# Fitting a minibinder to the helical face of DnaJ

The target was the molecular chaperone DnaJ from Streptomycetaceae, in a sequence that may represent a single domain. The site lay mainly on its C-terminal helices, a hydrophobic surface bordered by charged residues and a glycine-containing loop.

Target sequence: MTSDATVRIVVSTITAQVFSPFEALGCIRTLPSRLRNWDAAEKCWVISLTLVPELKAALAAEGFKVVVRDAKAGRAESPRRGRAADTWADAMYAAMDKALADRAYKALLPVLHPDRGGDTEAMQALNAARDRAVSR

Starting minibinder, 71 residues: QFFRFYLAGFSLKMQKRMARALEKALNKEEGVVFRPVLIDGRVYMWRGRAEDLDYIEKERGYRRLTEKDLQ

Computed backbone of the complex, before any changes:
Amino acid sequence: MTSDATVRIVVSTITAQVFSPFEALGCIRTLPSRLRNWDAAEKCWVISLTLVPELKAALAAEGFKVVVRDAKAGRAESPRRGRAADTWADAMYAAMDKALADRAYKALLPVLHPDRGGDTEAMQALNAARDRAVSR
Amino acid sequence: QFFRFYLAGFSLKMQKRMARALEKALNKEEGVVFRPVLIDGRVYMWRGRAEDLDYIEKERGYRRLTEKDLQ
């Protein structure tokens, strides 16, 4: 029964692993082929993190139970086909036009500032992503 | 029109703070809204029309974060 099948999605910082039965292949194939790759060693699909909500919605619409979990921080895609160099901030800039992303940047600075209980590494990632986006 | 931005990797408290800041900053355009949603304990930013959000909550299991959730 396809409605009884479960799809597990393990989310990392820039990619997600999709562990699914073969019945879910139709939903996975709706994703852009350049943003999904089969990992034969782990027997899962590796997709861009930005596709997770869309895939979950498609799977739920087809009756699959979808379980989403966090990968262990920092190491989930070690030497796999994912884009290990991308940060969460690079994904933000890729998901928005520059004007919108700059508004997001300015809104996040005070939240991430170490003086406000923020995270220095997250703020550095945000600044670096902005610098990379501007240099283009 | 579905979710284009993900905040995973942060604590839930930080995700909520970031989502609140983004919601206030990004929702200045007509016709399309940015809303934080909760999916299996994680905050995502959803981009779409307001009427579609009600459908997503009811039919796909996403939960819209309210202002109470974001405080």

All structures and binding effects described here were computed and would need experiments to confirm them.

At the start, the binder's first helix laid Met18, Leu22 and Leu26 along target Trp88, Leu100, Ala104, Leu108 and Leu112, while Phe5 on its first strand met target Met92. At each step, a script made replacements in the incumbent, the best design so far. Every replacement refers to the binder.

## The first helix and the loop before it

Step 1 combined p.Phe5Val, p.Arg17Pro and p.Leu22Arg. Phe5 had rested on target Met92, Arg17 had touched target Val111 and hydrogen-bonded to the Arg116 backbone, and Leu22 had covered target Ala104 and Leu108. The design ranked far lower and was dropped. It could not be placed reliably on the target. A smaller strand residue, a proline within a helix and a charge on a hydrophobic patch were all plausible causes.

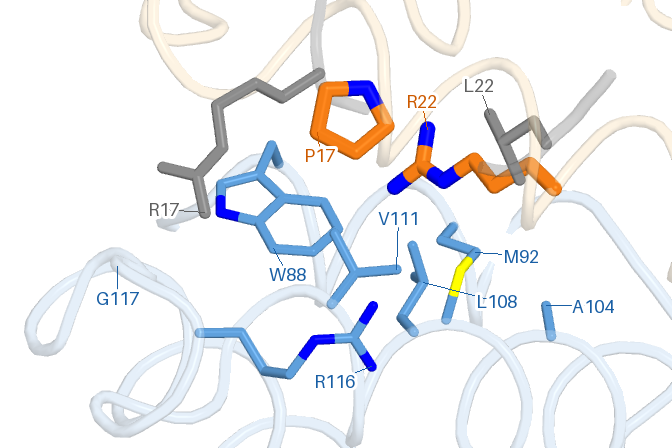
Binder p.Leu22Arg and p.Arg17Pro near target Ala104, Leu108, Val111 and Arg116, with old side chains gray, new ones orange and target residues blue. The close-ups each come from a single predicted structure, whose polar contacts are dashed; some don't hold up in repeat predictions, and the text doesn't count them.

Step 2 introduced p.Met14Thr, p.Glu29Lys and p.Arg49Lys. Met14 had grazed target Val111, Leu112, Gly117 and Gly118, Glu29 had brushed target Arg103, and Arg49 had no lasting partner. The set was predicted to be harmless, and the starting design stayed. Thr14 just reached target Gly117 and neither lysine held a contact, suggesting that these positions contributed little in that pose.

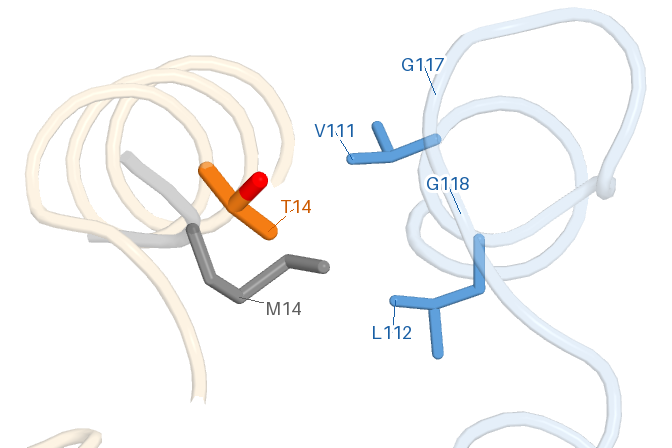
Binder p.Met14Thr beside target Val111, Leu112, Gly117 and Gly118.

Step 3 brought p.Gly9Ala, p.Phe10Lys and p.Glu29Asp. Gly9 had made no stable contact, Phe10 had leaned on target Trp88 and Ala122, and Glu29 had skimmed target Arg103. This design ranked far higher and became the incumbent. In a shifted pose, Lys10 hydrogen-bonded to the backbone of target Gly118, lay against Asp119 and bonded to that aspartate through its own backbone. Ala9 grazed target Asp119, and Asp29 formed a salt bridge with target Arg103. Binder Phe5 also gained target Ala91 and Ala95. Better polar pairing at the edges may have reseated the hydrophobic center, although this step could not apportion the credit.

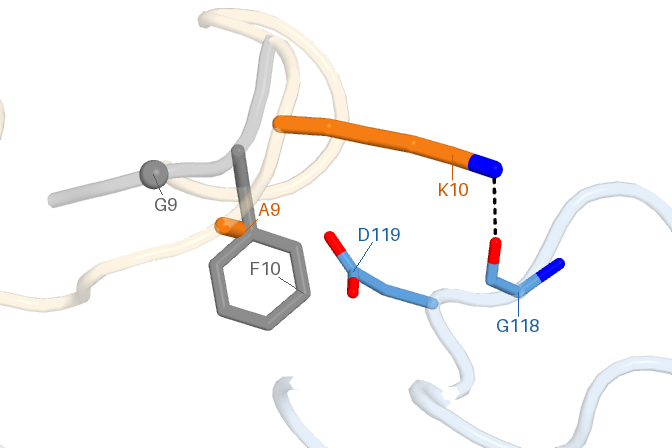
Binder p.Phe10Lys and p.Gly9Ala at target Gly118 and Asp119, with the old binder overlaid on the new pose.

## The hydrophobic face and its margins

Step 4 paired p.Phe5Tyr with p.Phe34Met. Phe5 had covered target Ala91, Met92 and Ala95, and Phe34 had met target Met96 and Leu100. The pair was predicted to diminish binding greatly and was discarded. The binder moved, placing Tyr5 on target Met92, Ala95 and Met96, leaving Met34 without a partner and taking Leu7 off target Trp88. Either a hydroxyl in nonpolar surroundings or the missing ring at position 34 could have been responsible.

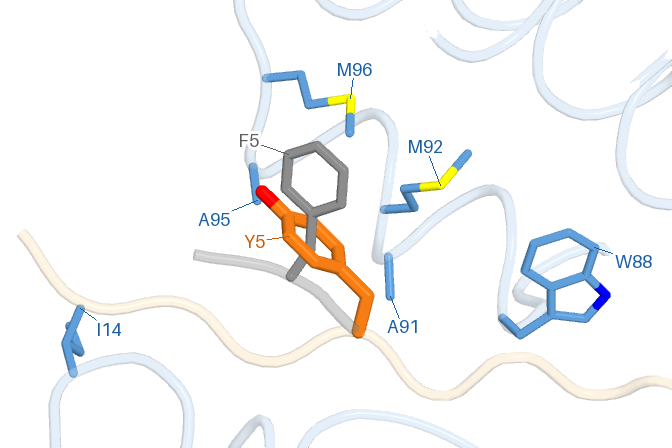
Binder p.Phe5Tyr among target Trp88, Ala91, Met92, Ala95 and Met96.

In step 5 came p.Tyr6Glu, p.Ala21Leu and p.Arg49Glu. Tyr6 had brushed target Trp88, Ala21 had sat on target Ala107, and Arg49 had been near the like charge of target Arg34. The result ranked level with the incumbent, which was retained. Leu21 reached target Val111 in an altered pose, Glu6 still grazed target Trp88, and Glu49 had no stable contact. There appeared to be room for a larger side chain at position 21.

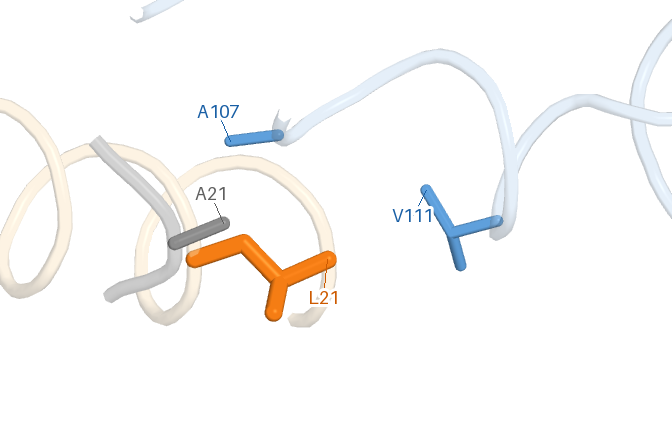
Binder p.Ala21Leu with target Ala107 and Val111.

## Around target Trp88 and Asp119

Step 6 tried p.Leu7Tyr, p.Lys10Thr and p.Ala25Gln. Leu7 had rested against target Trp88, Lys10 had held target Gly118 and Asp119, and Ala25 had lightly touched target Arg103 and Ala107. The variant scored far below the incumbent. Tyr7 only grazed target Lys72 and Thr10 had no steady partner, whereas Gln25 met target Ala107 and bonded through its backbone to Arg103. The losses at binder positions 7 and 10 probably outweighed that gain.

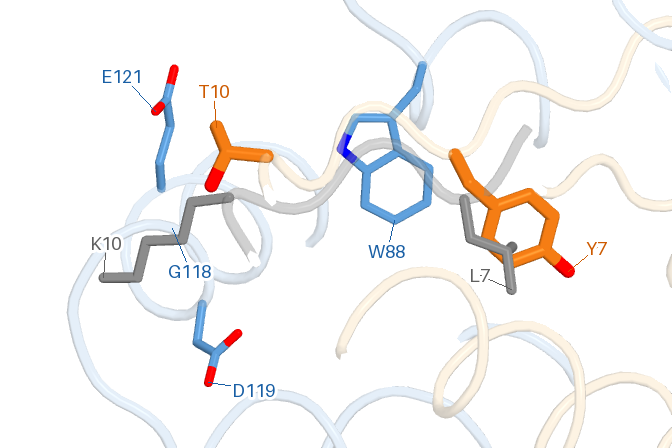
Binder p.Lys10Thr and p.Leu7Tyr near target Trp88, Gly118, Asp119 and Glu121.

Step 7 made p.Leu7Arg alone, changing the leucine that had lain on target Trp88. It ranked far worse. Arg7 ended up against target Lys72, another positive charge, and binder Phe3 took over target Ala91 and Met92 from Phe5. Exchanging a nonpolar contact with the indole ring for likely repulsion seemed to unsettle the neighboring strand too.

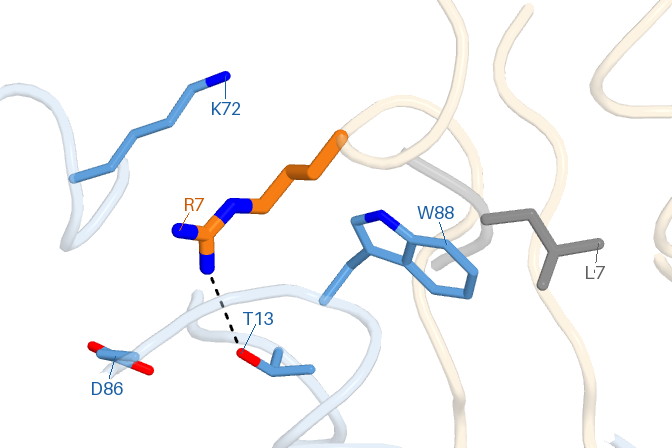
Binder p.Leu7Arg with target Lys72, Asp86 and Trp88, the old binder superposed on the new pose.

Step 8 was p.Ala9His, at a residue that had just reached target Asp119. It was predicted to be very harmful. His9 made a hydrogen bond to that aspartate, but the pose changed, binder Lys10 lost its bonds to target Gly118 and Asp119, and binder Leu7 left target Trp88. The ring was probably too bulky here, so its new bond came at the expense of its neighbors.

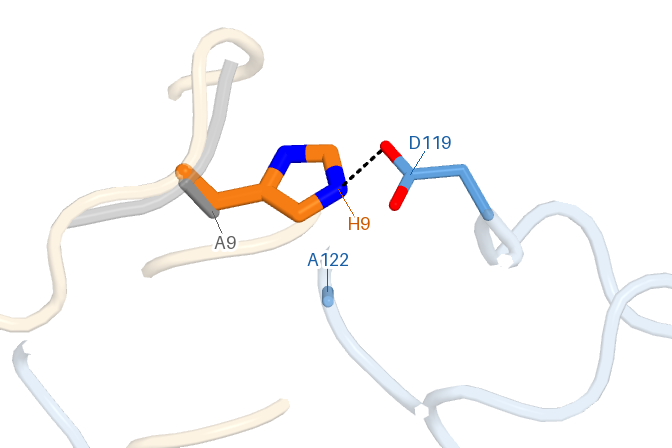
Binder p.Ala9His beside target Asp119 and Ala122, with the old binder laid over the new pose.

## The binder's sheet and adjoining loops

Step 9 tested p.Arg49Trp, where the arginine had been close to target Arg34. The ranking was essentially unchanged, and the incumbent stayed. Trp49 spread across target Thr15, Leu35, Val46, Ile47 and Ser48 and hydrogen-bonded to the Arg34 backbone. As the binder shifted, however, its Asp52 lost a salt bridge to target Arg34 and its Trp46 left target Thr50. Gains and losses may have cancelled, though the level results with lysine and glutamate suggested that this position simply mattered little.

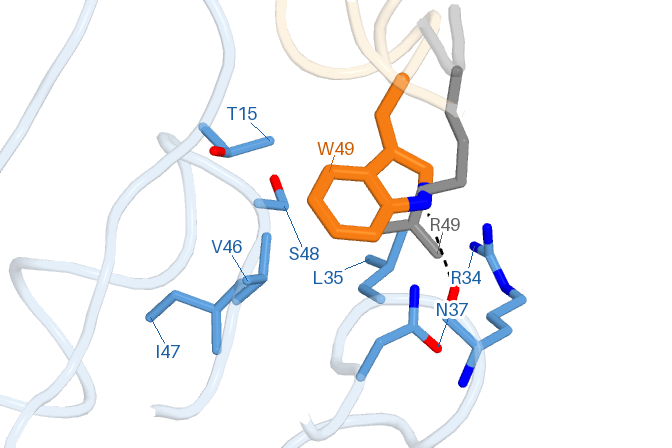
Binder p.Arg49Trp among target Thr15, Arg34, Leu35, Val46, Ile47 and Ser48, with the old binder overlaid on the new pose.

Step 10 applied p.Ala8Ile to an alanine that had contacted target Trp88. The design ranked lower. Ile8 kept that contact, but the binder moved, its Ile56 leaving target Leu35 and its Tyr62 leaving target Thr50. A branched side chain may have fitted beside the tryptophan only by displacing distant parts of the interface.

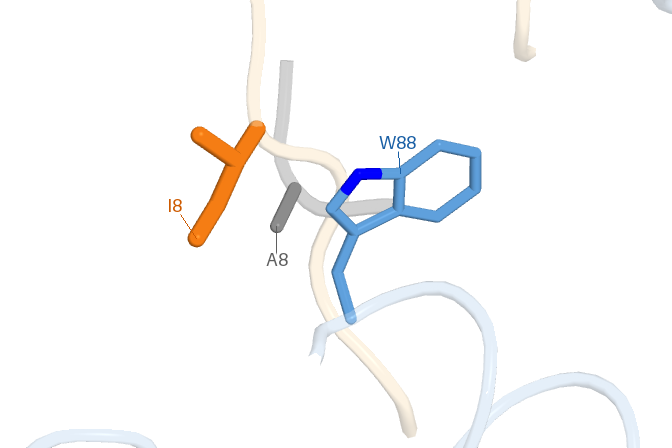
Binder p.Ala8Ile against target Trp88.

Step 11 joined p.Phe3Arg and p.Arg4Met. Phe3 had touched target Ala94 and Ala95, and Arg4 had lain along target Ile14 and Leu49. The pair was predicted to be harmless but was not adopted. Arg3 retained target Ala95 and Met4 retained target Leu49. The carbon stretches of these long side chains presumably supplied enough of the original packing.

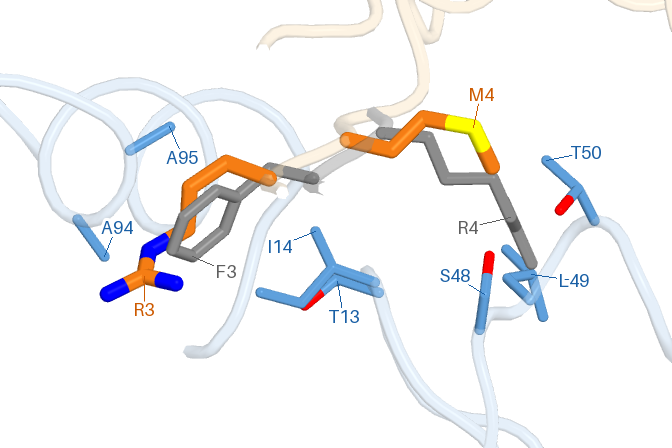
Binder p.Arg4Met and p.Phe3Arg near target Ile14, Leu49, Ala94 and Ala95.

## Target Leu112 and the loop beyond it

In step 12, p.Lys10Met changed the residue that had bonded to target Gly118 and Asp119. It scored far below the incumbent. Met10 settled on target Ala122 instead, and in the new pose binder Phe5 lost target Ala91 and Met92. Methionine approaches lysine in length but lacks its charged tip. Together with the phenylalanine and threonine variants, this suggested that the acidic target loop favored both reach and positive charge.

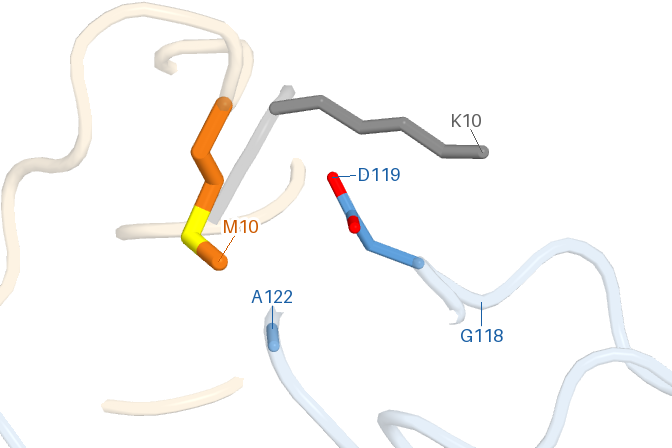
Binder p.Lys10Met with target Gly118, Asp119 and Ala122.

Step 13 examined p.Met18Ile, where methionine had spanned target Trp88, Leu108 and Leu112. The replacement was predicted to diminish binding sharply. Ile18 kept the leucines but missed the tryptophan, while binder Met14 lost target Leu112 and binder Ala21 lost target Ala107. Hydrophobicity alone was apparently insufficient, since a shorter, branched side chain could not bridge the same surface.

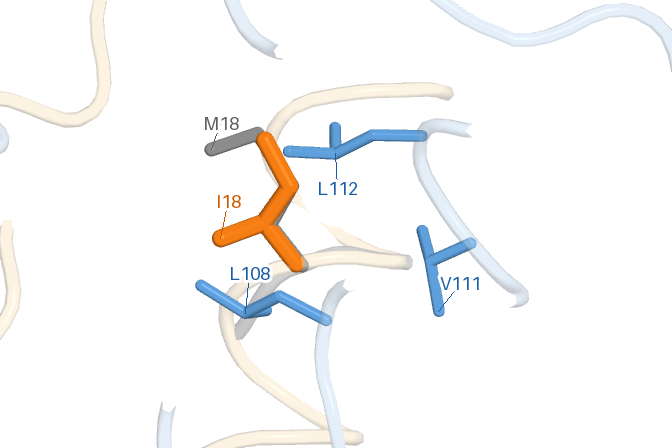
Binder p.Met18Ile facing target Leu108, Val111 and Leu112, the old binder superposed on the new pose.

## The rim of the interface

Step 14 combined p.Arg4Lys, p.Leu7Pro and p.Ile39Phe. Arg4 had contacted target Ile14 and Leu49, Leu7 had met target Trp88, and Ile39 had no regular partner. The design ranked far worse. Lys4 only brushed target Thr50, Pro7 stayed on target Trp88, and Phe39 found target Val52 and Pro53, but the binder shifted and its Phe5 left target Ala91 and Met92. Proline may have constrained the loop unfavorably, although its effect was not isolated.

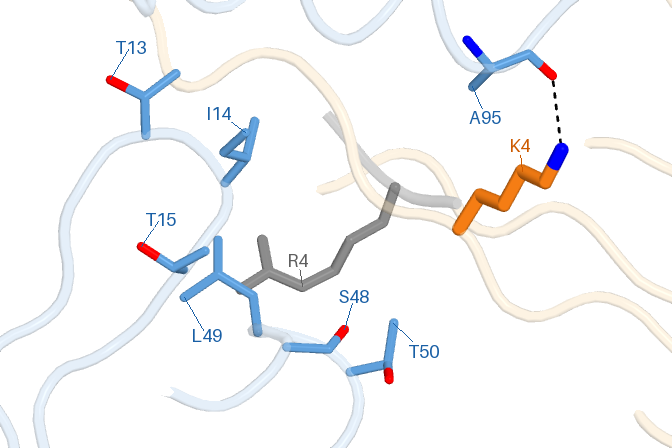
Binder p.Arg4Lys near target Ile14, Leu49 and Thr50.

Step 15 was p.Ala25Gly, at a helical alanine in slight contact with target Arg103 and Ala107. It ranked lower. Gly25 grazed the same residues, so the local contacts did not explain the result. Glycine's flexibility may have weakened the helix, consistent with binder Met14 losing target Leu112.

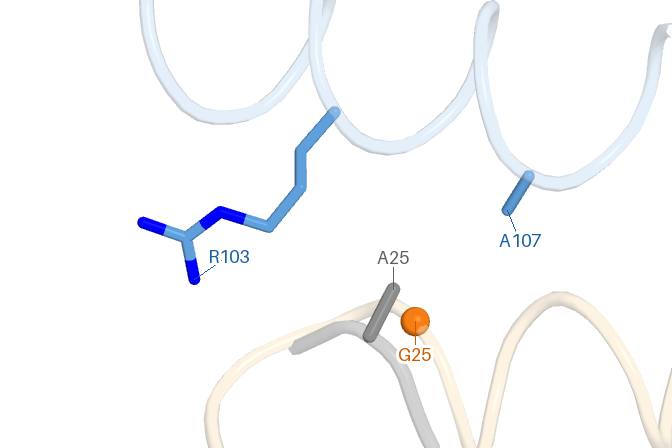
Binder p.Ala25Gly opposite target Arg103 and Ala107.

Step 16 paired p.Ala8Gly with p.Ile56Leu. Ala8 had rested on target Trp88, and Ile56, in the second helix, on target Leu35. The pair was predicted to boost binding and was carried forward. Leu56 kept its partner, while Gly8 only skimmed target Trp88 and Ala122. Binder Tyr6 now pressed against that tryptophan and binder Ala9 against target Asp119, although Lys10 gave up its packing there and its bond to target Gly118. Less bulk at position 8 may have let the loop settle, which would fit the isoleucine result, but Leu56 could also have contributed.

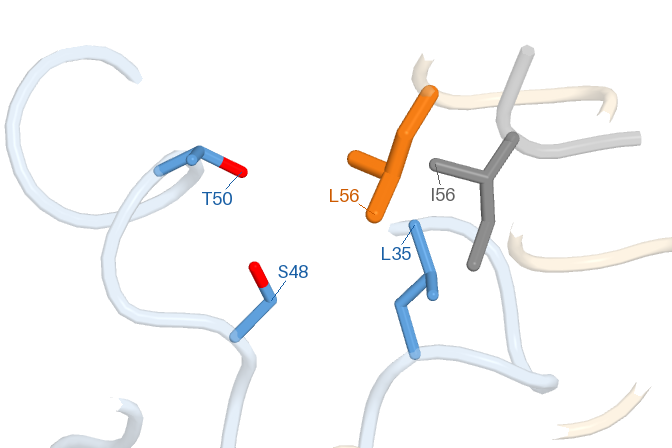
Binder p.Ile56Leu with target Leu35, Ser48 and Thr50.

Step 17 introduced p.Phe2Asn, where the ring had lain on target Ser48. This design scored above the incumbent and took its place. Asn2 had no lasting contact, and in the adjusted pose binder Leu26 lost target Arg103 and binder Phe34 lost target Leu100. The contacts offered no clear explanation, though releasing a peripheral ring may have allowed a better overall fit.

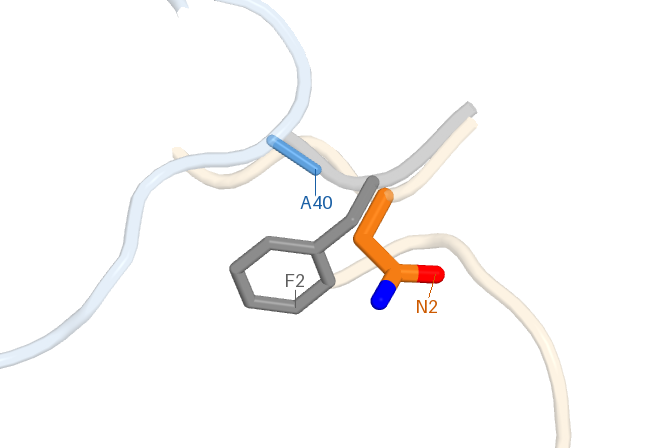
Binder p.Phe2Asn and target Ala40, with the old binder laid over the new pose.

## Along the first helix and its flanking loops

Step 18 brought p.Ala21Tyr, p.Leu22Trp and p.Asp40Val. Ala21 had touched target Ala107, Leu22 had covered target Ala104 and Leu108, and Asp40 had no steady partner. The design ranked about the same and was not kept. With the pose shifted, Tyr21 reached target Val111, Trp22 added target Met92 and Met96 to the leucine's contacts, and Val40 remained free. This face seemed to accommodate large aromatics without net benefit, perhaps partly because binder Phe5 lost target Ala91.

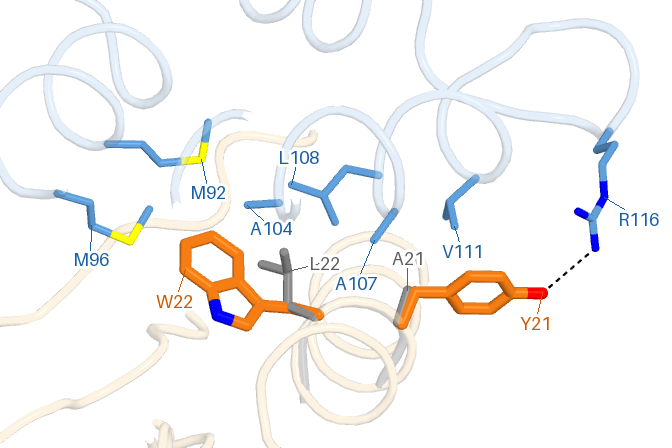
Binder p.Leu22Trp and p.Ala21Tyr at target Met92, Met96, Ala104, Ala107, Leu108 and Val111, with the old binder overlaid on the new pose.

Step 19 made p.Ala9Gly and p.Asp29Glu, restoring the starting residues. Ala9 had leaned on target Asp119, and Asp29 had formed the salt bridge to target Arg103. The pair was predicted to be harmless, and the incumbent remained. In a shifted pose, Gly9 grazed target Asp119 and Ala122, Glu29 preserved the bridge, and binder Lys10 regained its bond to target Gly118. Read alongside step 12, this pointed to Lys10 as the likely main contributor in step 3.

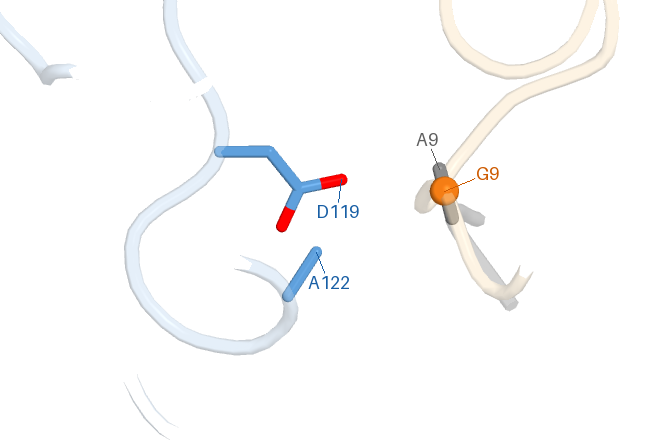
Binder p.Ala9Gly beside target Asp119 and Ala122, the old binder superposed on the new pose.

## The whole interface

The best design came from step 17 and carried p.Phe2Asn, p.Ala8Gly, p.Gly9Ala, p.Phe10Lys, p.Glu29Asp and p.Ile56Leu. It ranked far higher than the start, and its interface was predicted with confidence.

Final sequence: QNFRFYLGAKSLKMQKRMARALEKALNKDEGVVFRPVLIDGRVYMWRGRAEDLDYLEKERGYRRLTEKDLQ

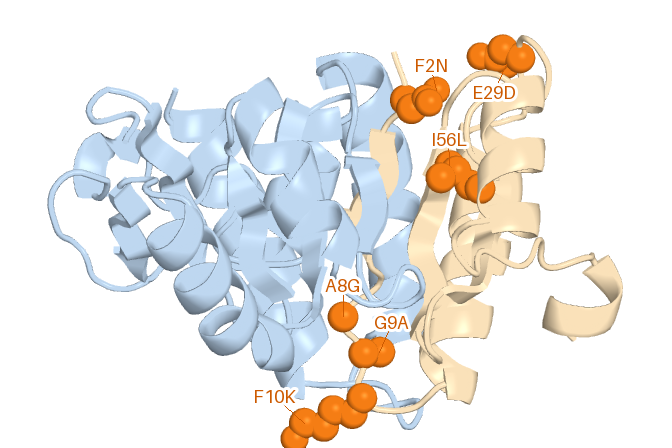
The whole final complex, with the target pale blue, the binder pale orange and side chains that differ from the start as orange spheres.

The predictions favored a binder with a well-fitted hydrophobic center. Its Phe5 covered target Ala91, Met92, Ala95 and Met96, with Phe34 alongside. Its Leu7 rested on target Trp88, and the long, unbranched Met18 linked that ring to target Leu108 and Leu112. Binder Leu22 and Leu26 extended the nonpolar surface over target Ala104. At the edges, the favored arrangement had lysine at binder position 10 beside target Asp119, small residues at 8 and 9, and alanine over glycine at 25. Either acidic residue at 29 could pair with target Arg103.

The predictions argued against arginine at binder position 7, bulk at 8 or 9, an uncharged residue at 10 and isoleucine at 18. Proline at 7 or 17, charge at 22 and departures from phenylalanine at 5 or 34 were also suspect, though tested only in combinations. Larger side chains at 21, 22 and 49 added or exchanged contacts without improving the ranking, so what the predictions favored was preserving the fit around target Trp88, Met92 and Asp119.